Side-chain swaps in a nanobody against a Variovorax Cro/Cl family transcriptional regulator

Target, the Cro/Cl family transcriptional regulator: MKKSRALELLGGSVGAAAKSIGRISSAAISQWPEDLPPRIEDRVLAALARKYLPPEMLGDGVGAPGAGARDGSGAHA

Starting nanobody, numbered sequentially along the chain: QVQLQESGGGLVQAGGSLRLSCAASGSFFNALSQGWYRQAPGKQRELVAAILYNGSKWYANSVKGRFTISRDNAANTVYLQMNSLKPEDTAVYYCNVIAIDDDGRVVEYWGQGTQVTVSS

Modelled complex:
Amino acid sequence: MKKSRALELLGGSVGAAAKSIGRISSAAISQWPEDLPPRIEDRVLAALARKYLPPEMLGDGVGAPGAGARDGSGAHA
Amino acid sequence: QVQLQESGGGLVQAGGSLRLSCAASGSFFNALSQGWYRQAPGKQRELVAAILYNGSKWYANSVKGRFTISRDNAANTVYLQMNSLKPEDTAVYYCNVIAIDDDGRVVEYWGQGTQVTVSS
């Protein structure tokens, strides 16, 4: 997934995307490569799942902000 | 445009088994979820089972231990194995996919439904 596409889906800015993903800063998102590596793509997909999927489908691994990746990057958790 | 086609429904005696299939006529661009809903006459459509982008599976309490969802991503096909069927499982079963389409939009797709009838 391209970074530009992920940002569009998550609200159109690094700030909106940081809020949707959780436990990550907009500054950290600004440093992402344009071709998202698998770990970053998983966090984007988890945020999209929270936004678009029925809540009952979501388990503990997907339903919380910052879920979908084991990212301890110092995001504001 | 993706189209979904369910198959494998029919009439079965209580305690029997059926396997539903949902074949996609096109490729999904990053499917977020693939799943099954059912609707009995006079009832609201309910989620039965889902498999998410990360392989996580969800089941309604009424079907846990009896139904198993699986998928073949190479075939763009999702399966629902239904064992130990009960008359209460009688419904039209619908395939559902929520995916990112070729234009990068999140879109929901529905099949036309397949009837499952469980006789006592």

All structures and outcomes here were computed, not measured.

The first step swapped L to Y at position 32 in CDR1 and Y to W at position 53 in CDR2. The binder's L32 had packed against target L48 and L53, while its Y53 lay on target L45, A46 and A49 and hydrogen-bonded to the A46 backbone. Relative to the starting design, the initial reference, the pair was predicted to be very harmful and was dropped. No reliable binding pose emerged. Either larger ring may have crowded this hydrophobic surface.

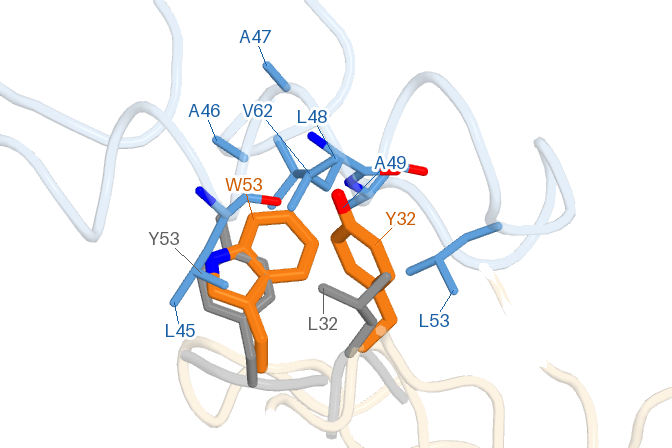
Y to W at 53 and L to Y at 32, laid onto the earlier pose near target L45, A46, L48, A49 and L53, with old side chains gray, new ones orange and target residues blue. The close-ups each come from a single predicted structure, whose polar contacts are dashed; the text follows the consensus of the predictions, so the two can differ.

Step two swapped L to F at position 52 in CDR2, where the leucine rested on target L53 and M57. The prediction was that this was harmful, so the reference stood. The phenylalanine also reached target V62, and binder I98 met target P54, but binder A50 lost target M57 and binder W58 stopped packing on E56 and M57. The ring probably displaced its neighbors.

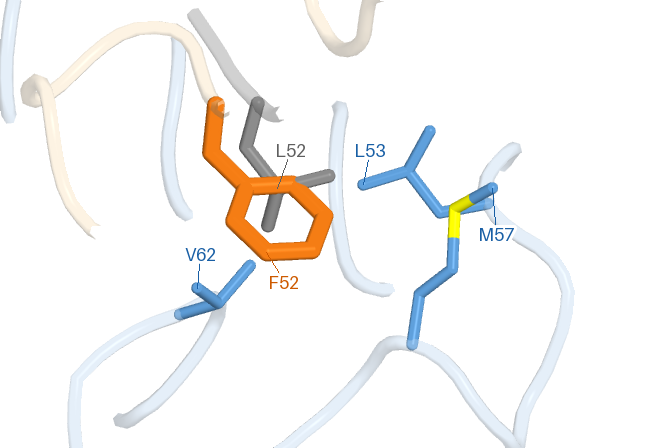
L to F at 52, with target L53, M57 and V62.

Next came D to T at position 101 in CDR3, whose aspartate had no consistent contact with the target. This swap was predicted to be helpful and became part of the reference. The threonine only grazed target R5, too little to explain the gain.

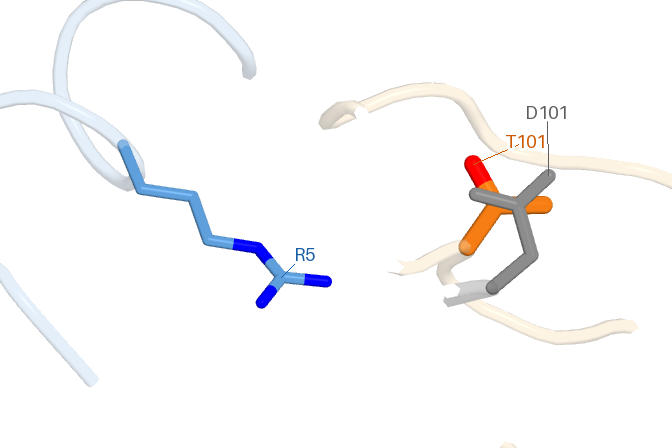
D to T at 101, with target R5.

Step four combined I to V at position 98 with D to S at position 102, both in CDR3. The isoleucine had packed on target L53, and the aspartate had brushed target R5. Predicted to be harmless but no improvement, the pair was not kept. Both new residues retained those contacts, although binder L47 lost target E56. A smaller branched hydrophobe seemed sufficient at 98.

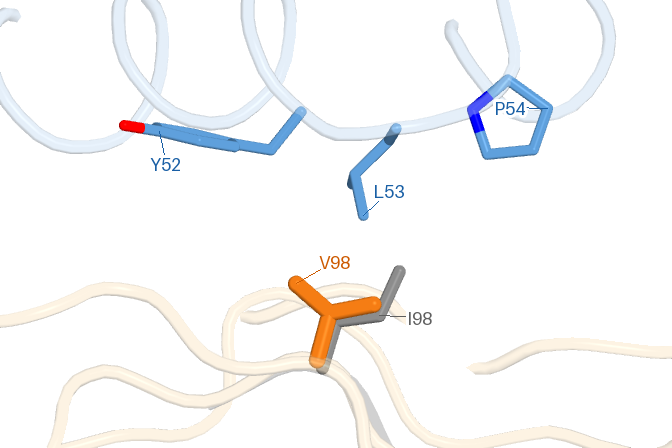
I to V at 98, with target Y52, L53 and P54.

In step five, S went to E at position 33 in CDR1, where the serine sat against target L53 and M57. The swap was predicted to be severely harmful and was discarded. Glutamate touched the same residues and binder L32 gained target Y52, but binder L47 lost target E56 and binder Y53 lost its hydrogen bond to target A46. A longer, charged side chain likely fitted poorly against these nonpolar groups.

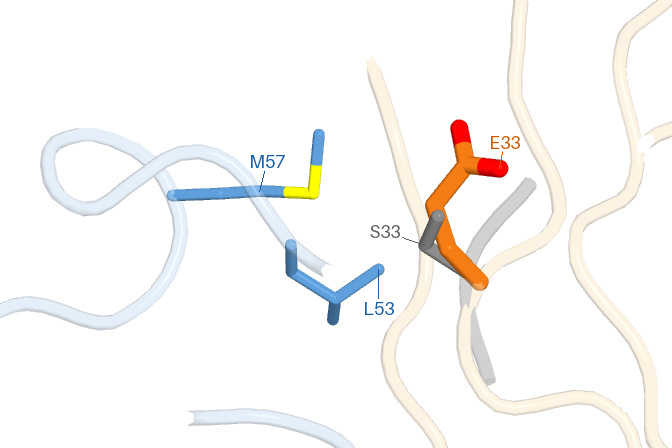
S to E at 33, with target L53 and M57.

Step six swapped I to R at position 98, replacing the isoleucine that lay on target L53. This was predicted to be harmful, and the isoleucine stayed. Arginine touched target L53 and P54, and binder I100 reached target L48, while the bond from binder Y53 to target A46 disappeared. The added contacts probably could not pay for placing a charge on a hydrophobic patch.

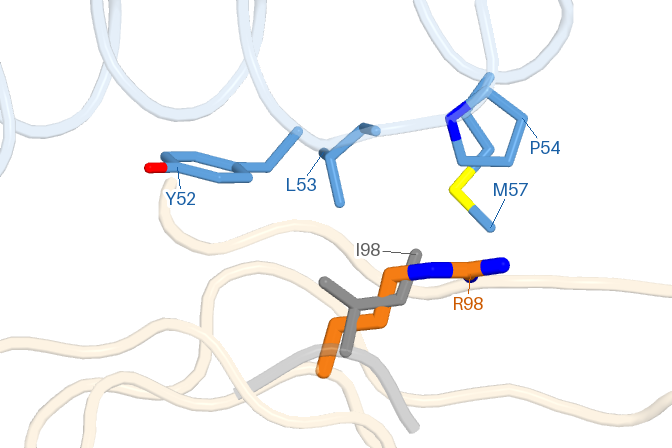
I to R at 98, with target Y52, L53, P54 and M57.

Step seven changed Y to F at position 53, removing the hydroxyl from a residue that covered target L45, A46 and A49 and bonded to the A46 backbone. The swap was predicted to be harmless, leaving the reference as it was. Phenylalanine gave up the hydrogen bond, kept the packing and added target V62, suggesting that the ring mattered more than the hydroxyl.

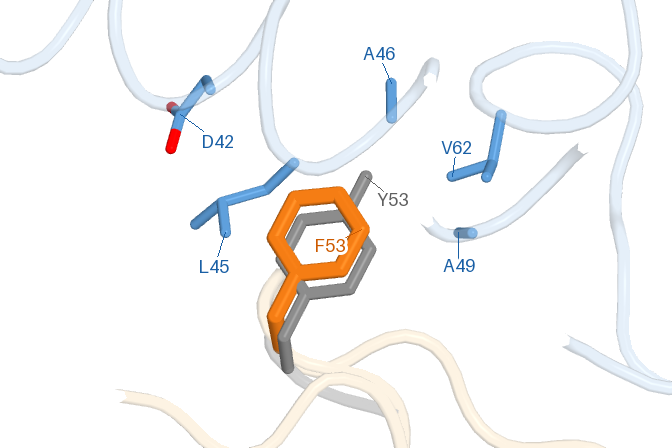
Y to F at 53, with target L45, A46, A49 and V62.

Step eight returned to L to F at position 52, now alongside T101, with the leucine still on target L53 and M57. Again it was predicted to be harmful and was set aside. The ring reached target V62, and binder Y53 traded its bond to target A46 for one to the G63 backbone. Binder A50 lost target M57 and binder W58 its packing on E56, once more pointing to crowding.

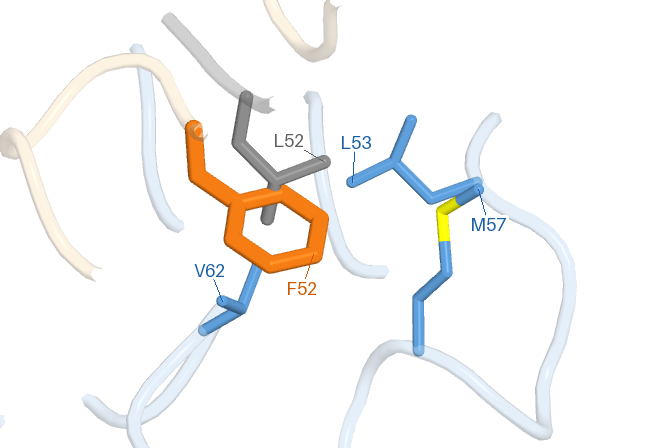
L to F at 52, with target L53, M57 and V62.

Step nine paired W to T at position 58 in CDR2 with I to L at position 98. The tryptophan had packed on target E56 and M57 and hydrogen-bonded to the E56 backbone; the isoleucine had touched target L53. Together they were predicted to be harmful, and neither was kept. Threonine packed only on M57 and bonded to its backbone, while leucine touched target Y52 and L53. Binder Y37 gained target M57, and binder L32 lost target L53. Losing the broad indole ring was a plausible cause, though neither swap was tested alone.

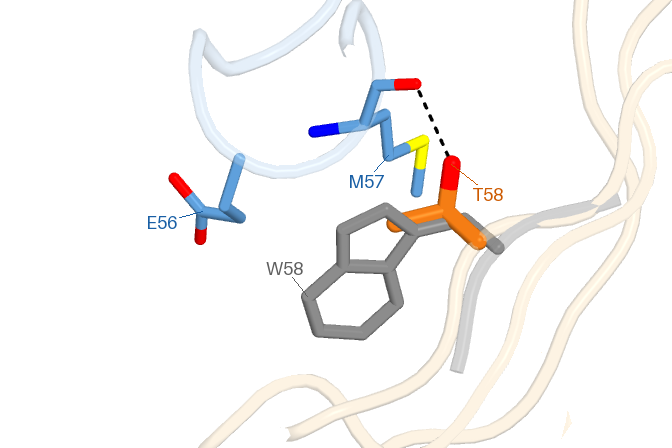
W to T at 58, with target E56 and M57.

In step ten, S to V at position 33 accompanied R to W at position 105 in CDR3. The serine had lain against target L53 and M57, and the arginine had skimmed target L9. This combination was predicted to be very harmful and was rejected. It gave no trustworthy pose. A branched residue may not have fitted at 33, but the tryptophan could also have been responsible.

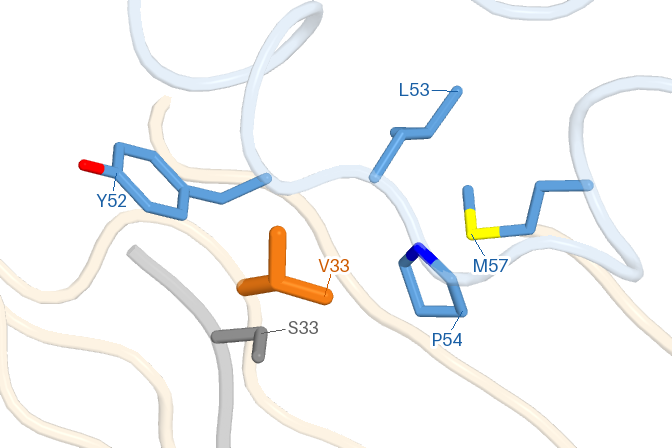
S to V at 33, with target Y52, L53, P54 and M57.

Step eleven swapped G to S at position 104 in CDR3, where glycine made only faint contact with target R5 and L9. It was predicted to be helpful, and S104 joined T101 in the reference. The serine hydrogen-bonded to R5 and packed on target E8 and L9. A small polar side chain apparently anchored the loop to this helix.

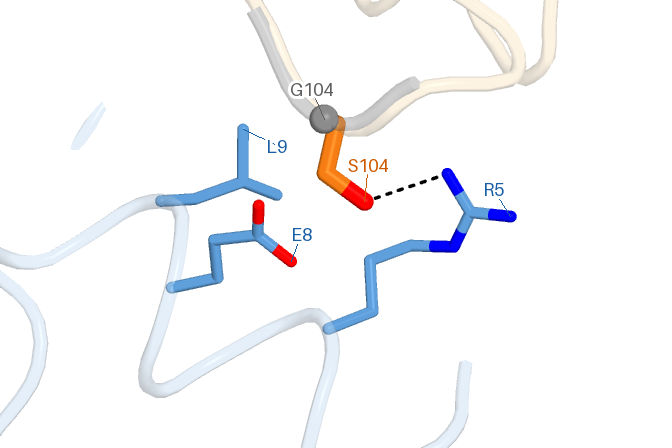
G to S at 104, with target R5, E8 and L9.

Step twelve combined L to K at position 32, which had packed on target L48 and L53, with Y to F at position 53, which had covered target L45, A46 and A49 and bonded to A46. The pair was predicted to be severely harmful and was not carried forward. No dependable pose was found. Since F53 alone had been tolerated earlier, the likelier culprit was the lysine, a charge set against target leucines.

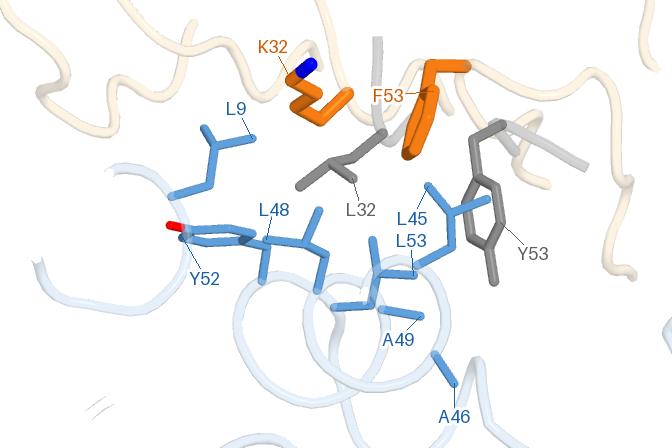
Y to F at 53 and L to K at 32, with target L45, A46, L48, A49 and L53.

Step thirteen swapped S to M at position 33, the serine facing target L53 and M57. Methionine was predicted to be harmful, so serine remained. It touched the same residues, but binder A50 lost target M57, binder L52 lost target L53, and binder Y53 lost its bond to target A46. With an uncharged replacement also faring poorly, limited room was the likely common problem at 33.

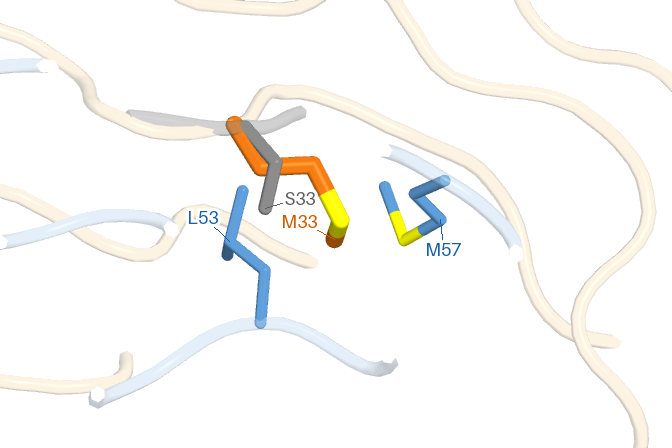
S to M at 33, with target L53 and M57.

Step fourteen made two CDR1 swaps, F to Y at position 29 and N to L at position 30. The phenylalanine had packed on target M1 and R5, and the asparagine had just reached target L45. The pair was predicted to be helpful, and both entered the reference. Tyrosine kept the packing and added a hydrogen bond to the M1 backbone, while leucine settled against L45. The pose shifted, and binder Y53 lost its bond to target A46. The new hydrogen bond, the hydrophobic pairing or both may have supplied the gain.

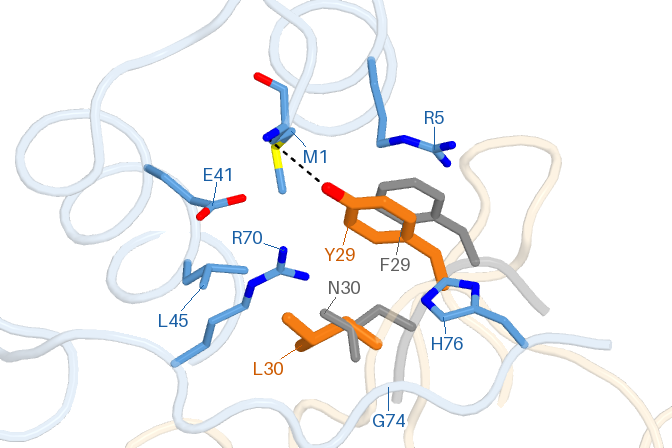
F to Y at 29 and N to L at 30, with target M1, R5 and L45.

Step fifteen joined L to I at position 52 with D to Y at position 103 in CDR3. The leucine by then contacted target L53, M57 and V62, and the aspartate grazed target E8. These swaps were predicted to be harmless, with no gain to keep. Isoleucine lost V62, and tyrosine still only brushed E8. As the pose moved, binder Y53 regained its packing and bond with target A46, while the backbone of binder D102 lost a bond to target R5. These changes may have offset one another.

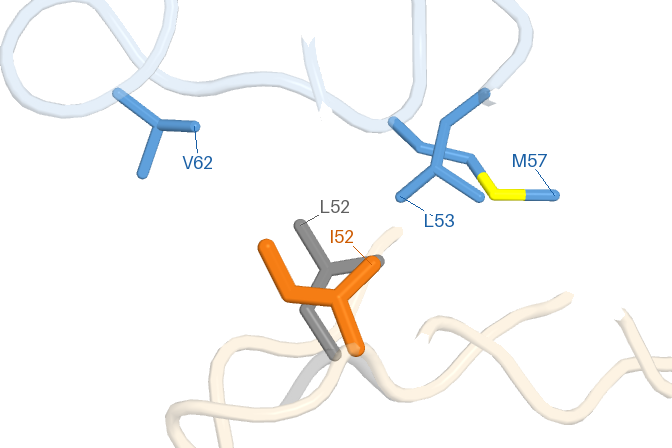
L to I at 52, with target L53, M57 and V62.

Step sixteen swapped D to L at position 103, where aspartate lay at the edge of target E8. The predicted effect was neutral, and the reference stood. Leucine made equally little contact, and binder D102 again lost its backbone bond to target R5. Position 103 was probably too peripheral to matter much.

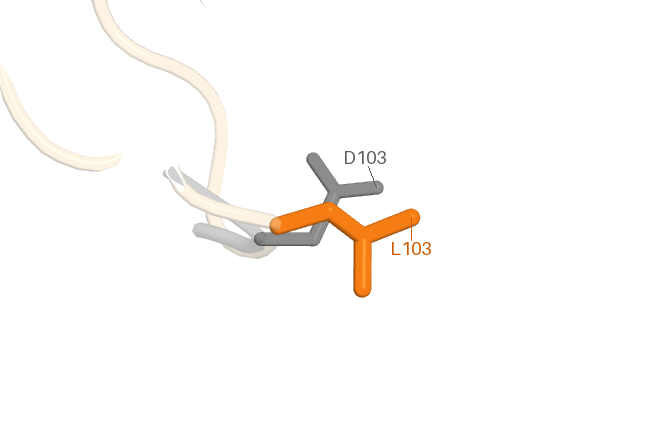
D to L at 103, with no target residue near enough to be drawn.

Step seventeen made L to I at position 52 alone, replacing the leucine on target L53, M57 and V62. It too was predicted to be harmless and was not adopted. Isoleucine held L53 and M57 but not V62, and binder Y53 recovered its bond to target A46. An aliphatic residue of the same size apparently fitted where a ring had not.

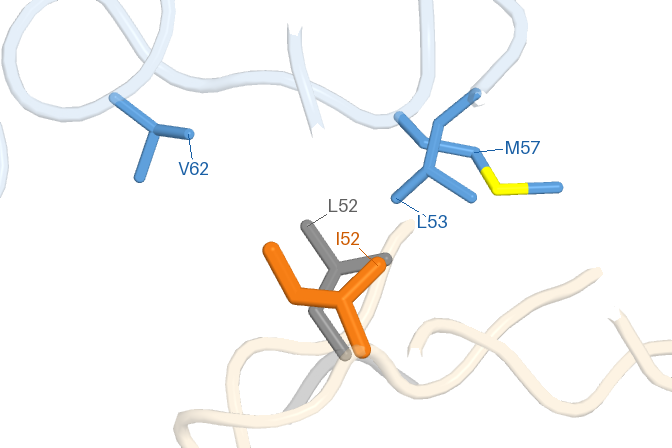
L to I at 52, with target L53, M57 and V62.

The best design was the reference from step fourteen, carrying Y29, L30, T101 and S104. It had a confidently modelled interface and was predicted to be far better than the start.

Its sequence was: QVQLQESGGGLVQAGGSLRLSCAASGSFYLALSQGWYRQAPGKQRELVAAILYNGSKWYANSVKGRFTISRDNAANTVYLQMNSLKPEDTAVYYCNVIAITDDSRVVEYWGQGTQVTVSS

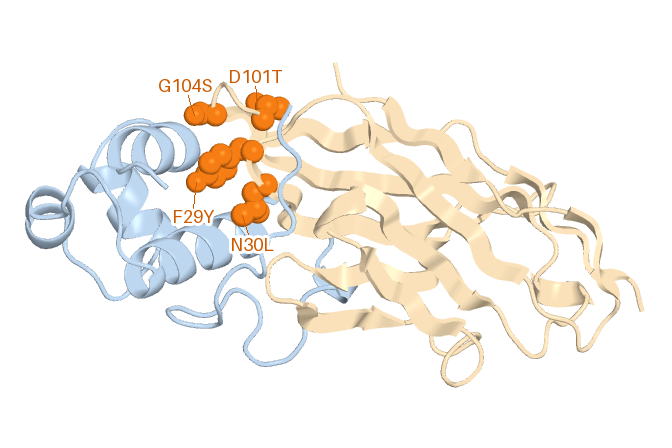
The final complex, with the target pale blue, the binder pale orange and side chains that differ from the start as orange spheres.

Overall, the predictions favored snug, uncharged side chains over the target's hydrophobic surface from L45 to M57. On the binder, that meant leucine at 32, a small serine at 33, leucine or isoleucine at 52, tyrosine or phenylalanine at 53, and isoleucine or probably valine at 98. Binder L47, A50 and W58 lay around target M57, and binder V106 covered target Y52. The modelled complex also had contacts with the target's glycine-rich tail, including a salt bridge from binder R71 to target D71, but no swap tested them directly.

The predicted gains came at the margins: serine at 104 and threonine at 101 near target R5, and tyrosine at 29 together with leucine at 30 against target M1 and L45. Position 103 tolerated varied side chains. The predictions argued against larger residues at 33, phenylalanine at 52 and arginine at 98, and, less certainly because those swaps came in pairs, against charge or bulk at 32 and shrinking W58.